Designing a minibinder against thiamine S protein

The target was thiamine S protein, a member of a family of small sulfur carriers. The site covered one face of its sheet, the neighbouring loops and the C-terminal tail. The binder was a helical protein of 91 residues.

Target sequence: MNVKLSGNLARFVNYKKELVLATAGLNTVHDALLKLVETYPALKDIVFDKAGRVKNGYLISLNGRRVDPNTHVEKIAESDCIDVFTAIAGG

Starting binder: MRELVKKFLDELREIIEEDSPDPEKKLEKVEEKFPDLVEKLAREVGAGKAAEALKFVFEFVKHIFKEVSPEIQRRIRRLLRRFLRKIRRNQ

Co-folded model of the target and the binder:
């Protein structure tokens, strides 16, 4: 599956346009984001709070549909794409 | 319709990933790039569904610019209304 990061997150993955994750053993969008931060440890404390939840400052899309990863119900498939958007800094 | 929404989200990502830190220039890029996609959306799905999809896309725009000045937020709202009027006129 593909994960696309934007805003200030892209710098932690060398500004790669798309990141590819294997979906084996992953069930939900939350699982995919956990796998992402295991692969890129610099993202862990940026994306997740100390309680293991995705911080509320991110807007998450699954295949063009807004999802809340913290519900742990949004299923993923190998062909899916997750988009992660964050606010930009004020001018 | 989900494919067109994904195209809007891809365009947004490209705009926010540009080197310019200036939120006004990023919003100008939205104003420049979105009209063609809005027109295509209205042709392909009709005014009612196009309006709903555009409102959905603008939740992402509002989120991305949420920490920017109240003037920028007002411009975003005016831009959405302008696109919604254009969709109605094309019916």
């Amino acid at each position: 599956m593909n994960v696309k990061l934007s805003g200030n997150l892209a710098r932690f993955v060398n500004y790669k346009k798309e990141l590819v994750l294997a979906t084996a053993g992953l069930n939900t969008v939350h699982d995919a984001l956990l796998k992402l931060v295991e692969t890129y440890p610099a993202l862990k404390d940026i994306v997740f709070d100390k309680a293991g939840r995705v911080k509320n400052g991110y807007l998450i899309s699954l295949n063009g549909r807004r999802v809340d990863p913290n519900t742990h119900v949004e299923k993923i498939a190998e062909s899916d794409c997750i988009d992660v958007f964050t606010a930009i800094a004020g001018g | 319709m989900r494919e067109l929404v994904k195209k809007f989200l891809d365009e947004l990502r490209e705009i926010i990933e540009e080197d310019s830190p200036d939120p006004e220039k990023k919003l100008e890029k939205v104003e420049e790039k979105f009209p063609d996609l809005v027109e295509k959306l209205a042709r392909e799905v009709g005014a009612g569904k196009a309006a709903e999809a555009l409102k959905f896309v603008f939740e992402f725009v509002k989120h991305i610019f949420k920490e920017v000045s109240p003037e920028i937020q007002r411009r975003i709202r005016r831009l959405l209304r302008r696109f919604l009027r254009k969709i109605r006129r094309n019916q």

At the start, the binder's first and third helices lay against the sheet around target Phe85, and the loop after the third helix followed the target's tail past Ile88. Each variant was made from the working design, the best so far, and compared with it. All structures and outcomes were computed, not measured, with each edit's effect inferred from how a model rated the interface.

1. With lysine in place of Arg2 and isoleucine in place of both Leu9 and Pro23, the binder's hold was predicted to loosen. Leu9 had rested on target Phe85, and Pro23 on target Ile88 and Gly91. The variant had no reliable placement, so the loss could not be traced to one edit.

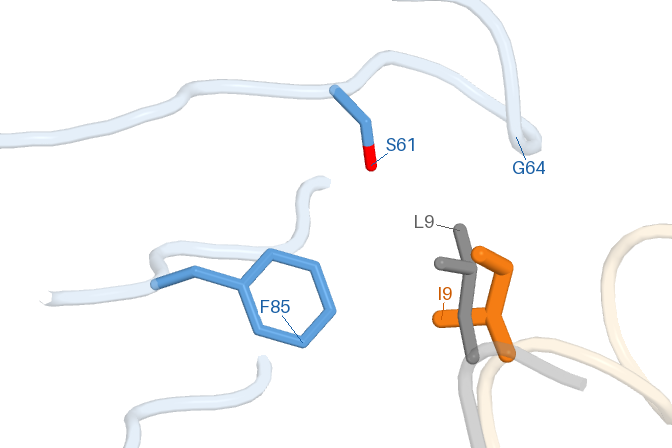
Isoleucine in place of Leu9 near target Ser61, Gly64 and Phe85, with the old side chain gray, the new one orange and target residues blue. The close-ups each come from a single predicted structure, whose polar contacts are dashed; only those that persist from model to model count as bonds in the text.

2. The modelled interface with glutamine in place of His63 and proline in place of Lys66 was plausibly less stable. His63 had hydrogen-bonded to the backbone of target Gly57 and lain against Tyr58 and Leu59, while Lys66 had touched target Ala87. No dependable pose emerged. Losing the ring or stiffening the loop could each have contributed.

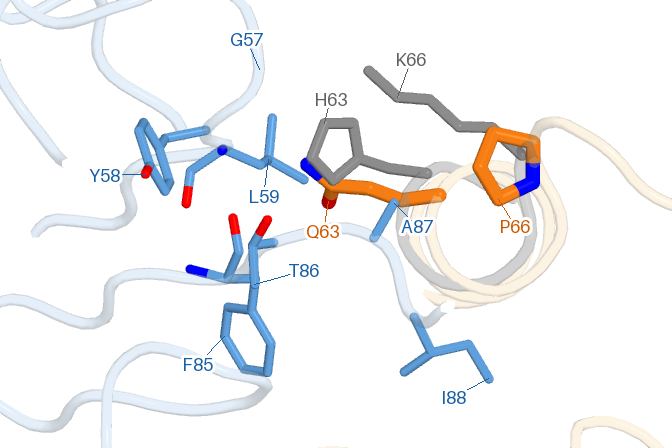
Glutamine in place of His63 and proline in place of Lys66, laid onto the earlier pose, near target Tyr58, Leu59 and Ala87.

3. The variant with isoleucine in place of Phe60 and phenylalanine in place of His63 outperformed the working design in predicted binding. Ile60 kept target Leu59 and Phe85 but lost Ser61. Phe63 gave up the hydrogen bond, stayed on target Tyr58 and Leu59, and reached Thr86, suggesting that this patch favored nonpolar packing. Both edits were carried forward.

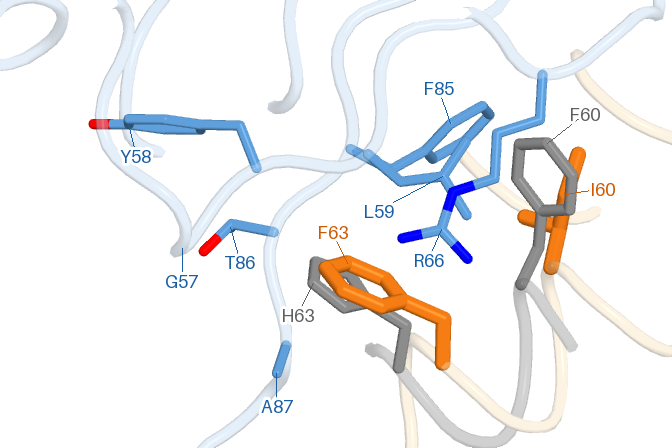
Phenylalanine in place of His63 and isoleucine in place of Phe60, near target Tyr58, Leu59, Phe85 and Thr86.

4. According to the model, serine in place of Arg13, tyrosine in place of Phe56 and isoleucine in place of Glu67 likely diminished binding greatly. The complex could not be placed with confidence. Arg13 had formed a salt bridge with target Asp83 and packed on Lys4, Ser6 and Phe85, a reach serine lacks. Phe56 had covered target Gly64 to Arg66, while Glu67 had only grazed the tail. Arg13 was a plausible but unproven source of the loss.

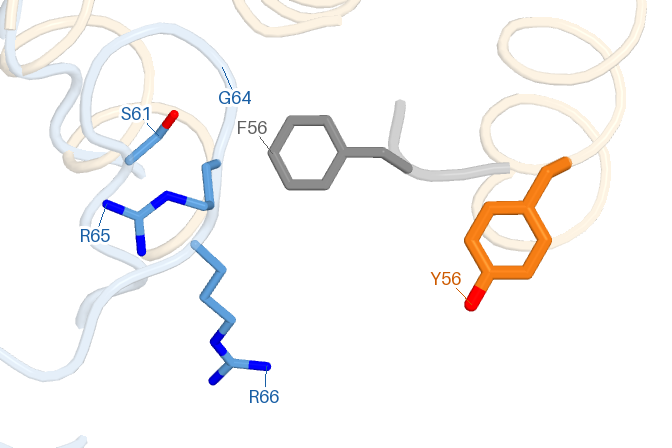
Tyrosine in place of Phe56, laid onto the earlier pose, near target Gly64, Arg65 and Arg66.

5. Valine in place of Ile64 and phenylalanine in place of Val68 left predicted binding about unchanged. Val64 preserved the packing on target Phe85 and Ile88 and the backbone hydrogen bond to Ile88. Phe68 spread from target Ile88 onto Ala89 and Gly90, without evident benefit. Neither edit was kept.

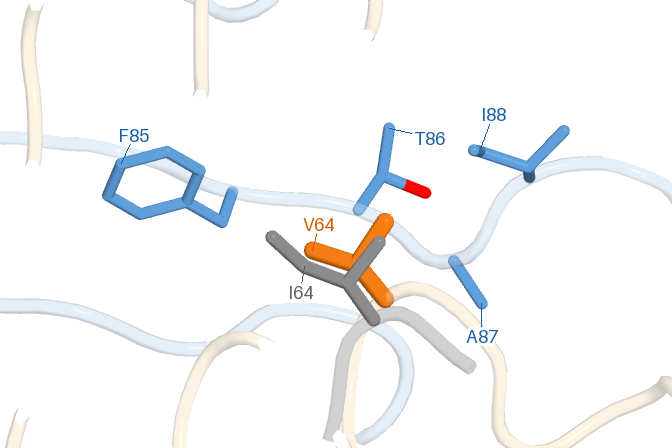
Valine in place of Ile64, beside target Phe85 to Ile88.

6. With leucine in place of Phe63, the binder's hold was expected to loosen sharply. The model found no convincing pose once the ring against target Tyr58, Leu59 and Thr86 was gone. Leucine is also hydrophobic, so this single edit suggested that the patch needed the breadth of a flat ring.

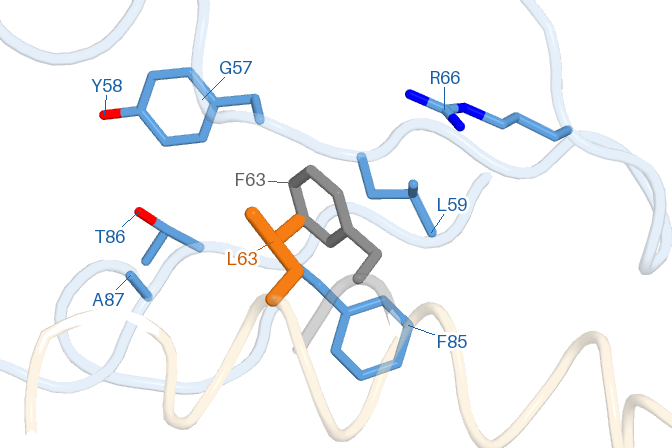
Leucine in place of Phe63, near target Tyr58, Leu59 and Thr86.

7. The modelled interface with glutamine in place of Arg2 was plausibly as stable as before. Gln2 still touched target Asn63 but lost the hydrogen bonds to it and to the Ser79 backbone. These bonds at the rim, probably in competition with water, seemed to add little. Arg2 stayed.

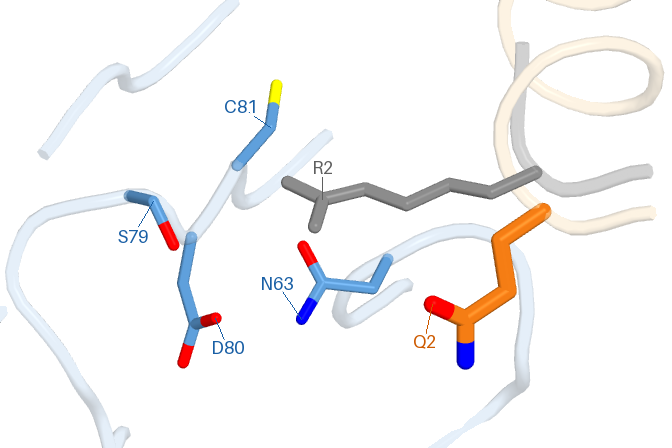
Glutamine in place of Arg2, near target Asn63, Ser79 and Asp80.

8. The variant with arginine in place of Val5 paralleled the working design in predicted binding and was set aside. Valine had only brushed target Gly64, whereas arginine packed on it and hydrogen-bonded to the Asn63 backbone. Binder Arg2 lost its own bond to Asn63 and binder Phe56 lost some packing, so the changes may have cancelled.

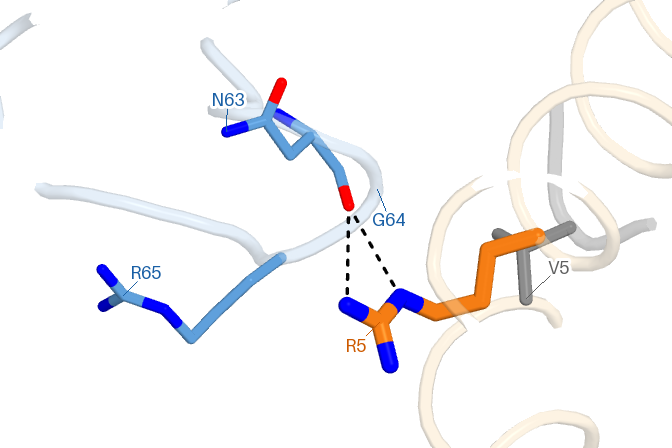
Arginine in place of Val5, near target Asn63, Gly64 and Arg65.

9. By the model's account, valine in place of both Phe56 and Ile64 likely enhanced binding. Val56 largely withdrew from target Gly64 to Arg66, and Val64 retained isoleucine's contacts. Binder Leu12 and Ile16 gained packing on target Phe85, and Ile16 also on Ile88, so the smaller side chains may have let the first helix settle closer. Both edits were carried forward.

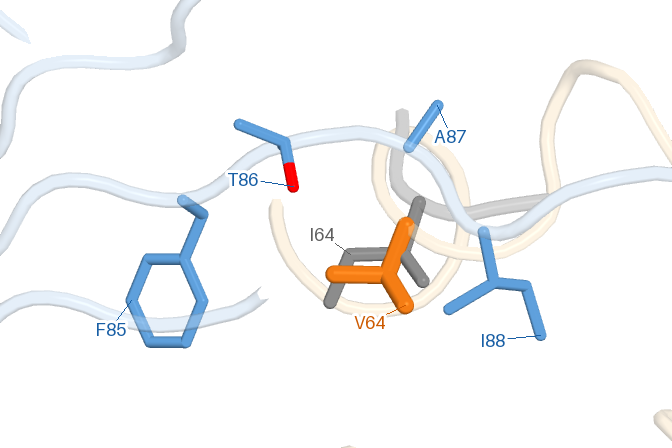
Valine in place of Ile64, with target Phe85, Thr86, Ala87 and Ile88.

10. Glutamine in place of Lys6 strengthened predicted binding. The binder's lysine had sat near the like charge of target Lys4. Neutral glutamine removed that pairing and hydrogen-bonded to target Asp83, and either effect could explain the gain. The edit joined the working design.

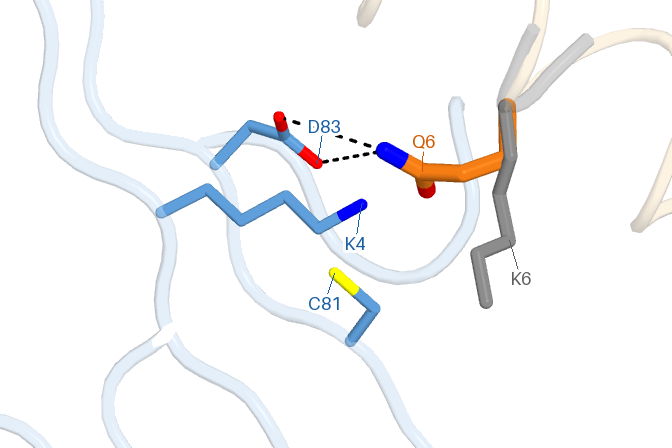
Glutamine in place of Lys6, near target Lys4, Cys81 and Asp83.

11. With phenylalanine in place of Leu12, the binder's hold was predicted to slacken. Leucine had packed on target Phe85, but the ring hardly reached it, and binder Ile16 lost target Ile88. The larger side chain apparently fitted less well in this design.

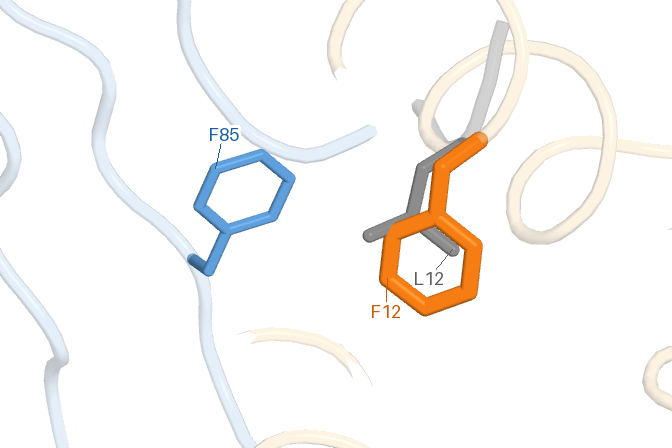
Phenylalanine in place of Leu12, beside target Phe85.

12. The modelled interface with leucine in place of Phe63 and serine in place of Glu67 was plausibly far less stable, with no trustworthy pose. Phe63 had contacted target Tyr58, Leu59, Phe85 and Thr86, and Glu67 target Ala87. The leucine edit had caused a similar drop alone, making it the likelier cause.

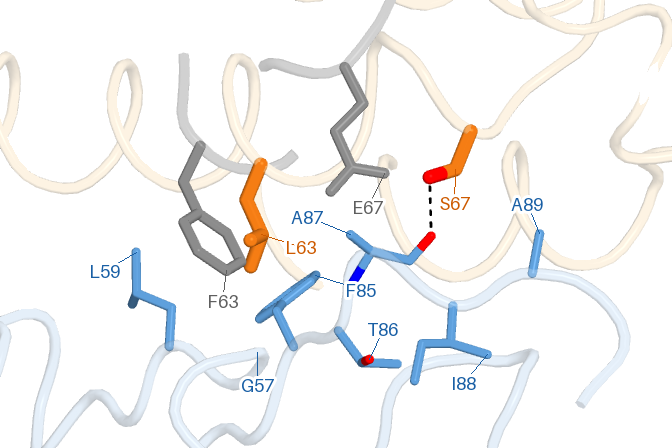
Leucine in place of Phe63 and serine in place of Glu67, near target Leu59, Phe85, Thr86 and Ala87.

13. The variant with glutamine in place of Val68 matched the working design in predicted binding. Gln68 traded packing on target Ile88 for hydrogen bonds to the backbone of Ile88 and Ala89, and binder Glu67 bonded to the target Gly90 backbone. Binder Ile16 and Pro23 came off Ile88, perhaps offsetting this. The edit was not adopted here.

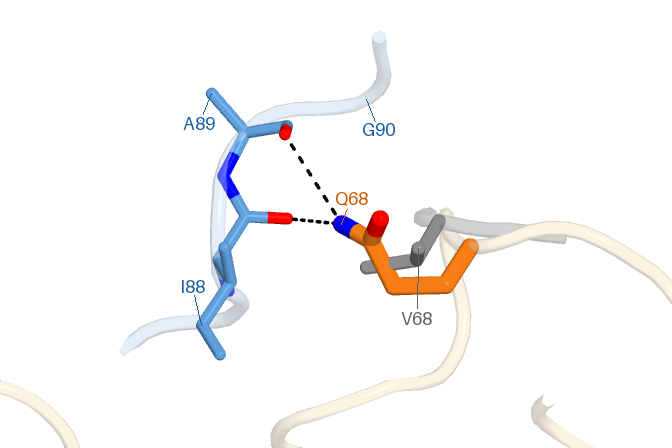
Glutamine in place of Val68, beside target Ile88, Ala89 and Gly90.

14. The model indicated that glutamine in place of Arg2 and leucine in place of both Glu17 and Phe65 likely diminished binding. Gln2 lacked the salt bridge that Arg2 by then made with target Asp80. Leu17, like the glutamate, only skimmed the loop around target Gly7. Leu65 scarcely met target Ile88, which also lost binder Ile16, Pro23 and Val68, so thinner packing on the tail may have contributed.

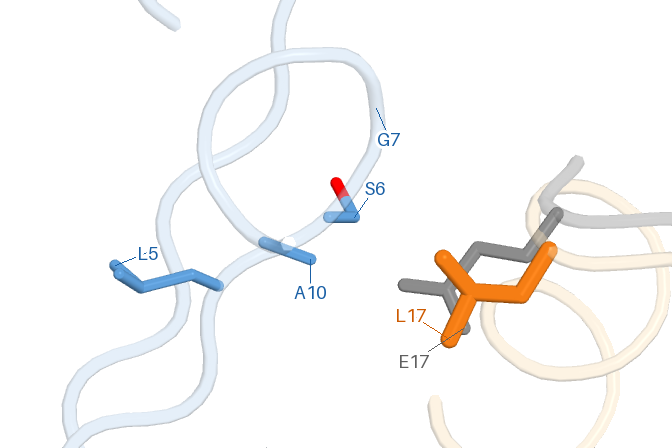
Leucine in place of Glu17, near target Leu5, Ser6, Gly7 and Ala10.

15. Aspartate in place of Glu17, asparagine in place of Val56 and glutamine in place of Val68 together strengthened predicted binding. The shorter acid hydrogen-bonded to the target Gly7 backbone and formed a salt bridge with target Lys17. Asn56 remained at the fringe, and Gln68 again bonded to the tail's backbone. Since Gln68 alone had been neutral, Asp17 was a plausible contributor, though it was not isolated. All three were carried forward.

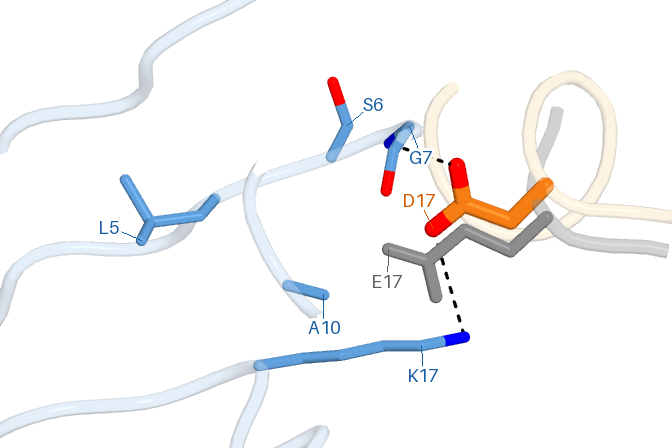
Aspartate in place of Glu17, near target Ser6, Gly7 and Lys17.

16. With phenylalanine in place of Leu12, now in the updated working design, the binder's hold was expected to stay about the same. This time the ring packed on target Phe85, while binder Ile16 shifted from Phe85 to Ile88. Its fit seemed to depend on the surrounding design, and leucine was retained.

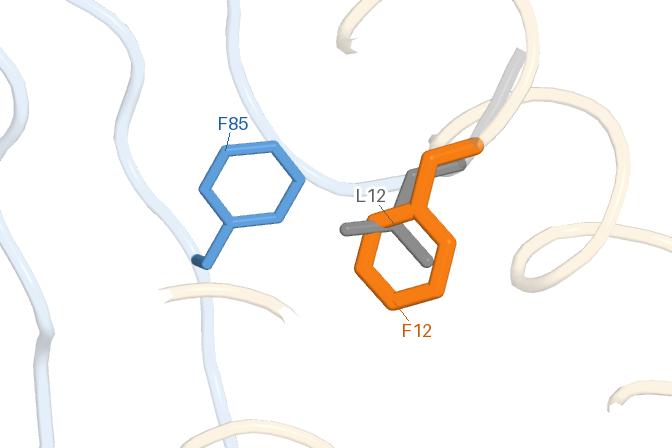
Phenylalanine in place of Leu12, next to target Phe85.

17. The modelled interface with glutamate in place of Ala51 was plausibly as stable as before. Neither side chain made lasting contact with the target from this part of the third helix, so the new charge probably had no partner there. Alanine stayed.

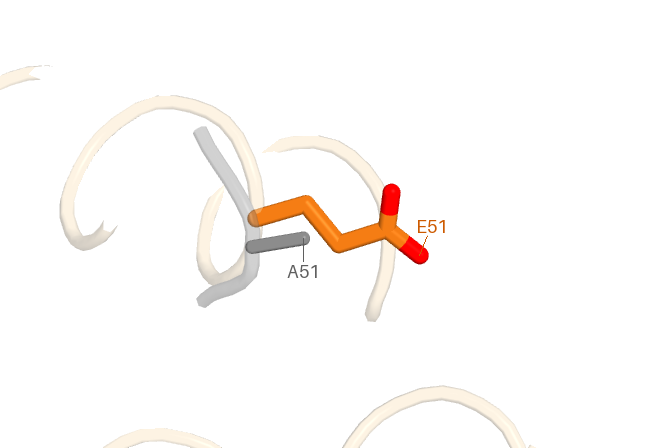
Glutamate in place of Ala51, with no target residue near enough to be drawn.

18. The variant with methionine in place of Arg2, lysine in place of Leu12 and leucine in place of Val64 fell far below the working design in predicted binding. Met2 lost the polar links to target Ser79 and Asp80, and Lys12 left target Phe85. Leu64 kept its backbone bond to target Ile88 but no longer packed on it. Any of these losses could have mattered.

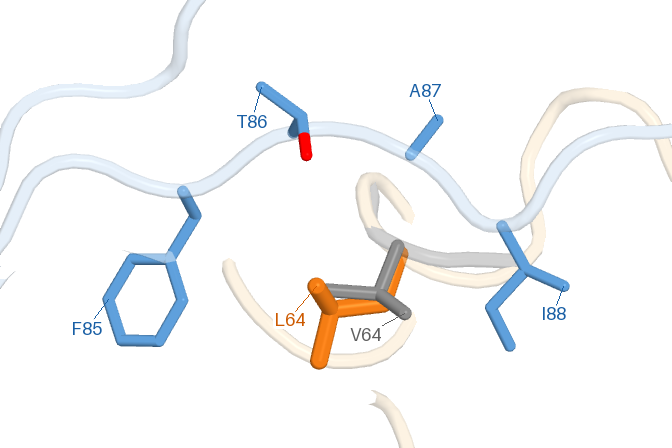
Leucine in place of Val64, beside target Phe85 to Ile88.

19. In the model, lysine in place of Leu12 and threonine in place of Val64 likely diminished binding greatly. Lys12 did touch target Phe85 here, but Thr64 and binder Ile16 lost it, although the backbone bond to target Ile88 survived. A charge and a hydroxyl probably suited this nonpolar cluster poorly, though their effects could not be separated.

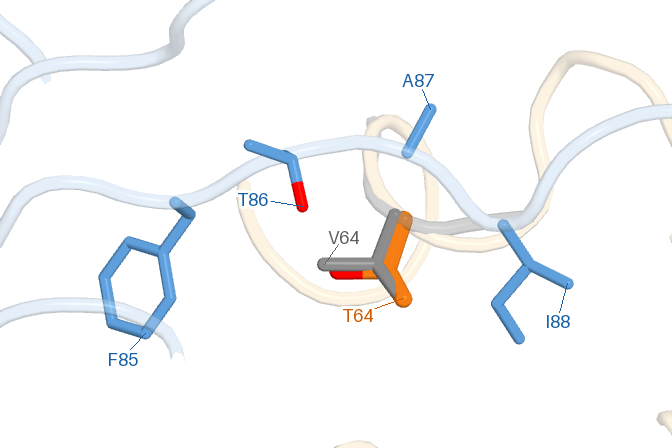
Threonine in place of Val64, beside target Phe85 to Ile88.

The best design was variant 15, with a confidently modelled interface and predicted binding far better than at the start. It carried Gln6, Asp17, Asn56, Ile60, Phe63, Val64 and Gln68.

Final binder: MRELVQKFLDELREIIDEDSPDPEKKLEKVEEKFPDLVEKLAREVGAGKAAEALKNVFEIVKFVFKEQSPEIQRRIRRLLRRFLRKIRRNQ

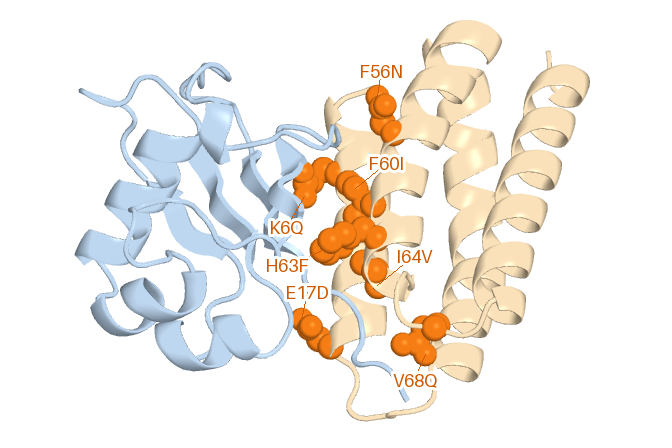
The final complex, with the target pale blue, the binder pale orange and side chains that differ from the start as orange spheres.

The predictions favored a nonpolar cluster around target Phe85, supplied by binder Leu9, Leu12, Ile16, Ile60 and Val64. The clearest preference was for phenylalanine at binder position 63, against target Tyr58, Leu59 and Thr86. Valine or isoleucine suited position 64, which packed on target Phe85 and Ile88 and bonded to the tail's backbone, with binder Phe65 also covering Ile88.

Around this core, the predictions favored polar partners: neutral Gln6 and positive Arg13 for target Asp83, Asp10 for target Lys4 and, less certainly, Asp17 for target Gly7 and Lys17. Binder positions 5, 51 and 68 tolerated the changes tried, and position 56 needed no ring. The predictions argued against leucine at 63 and lysine at 6 and, from combined edits only, against lysine at 12, leucine or threonine at 64, and shortening Arg13 or Phe65.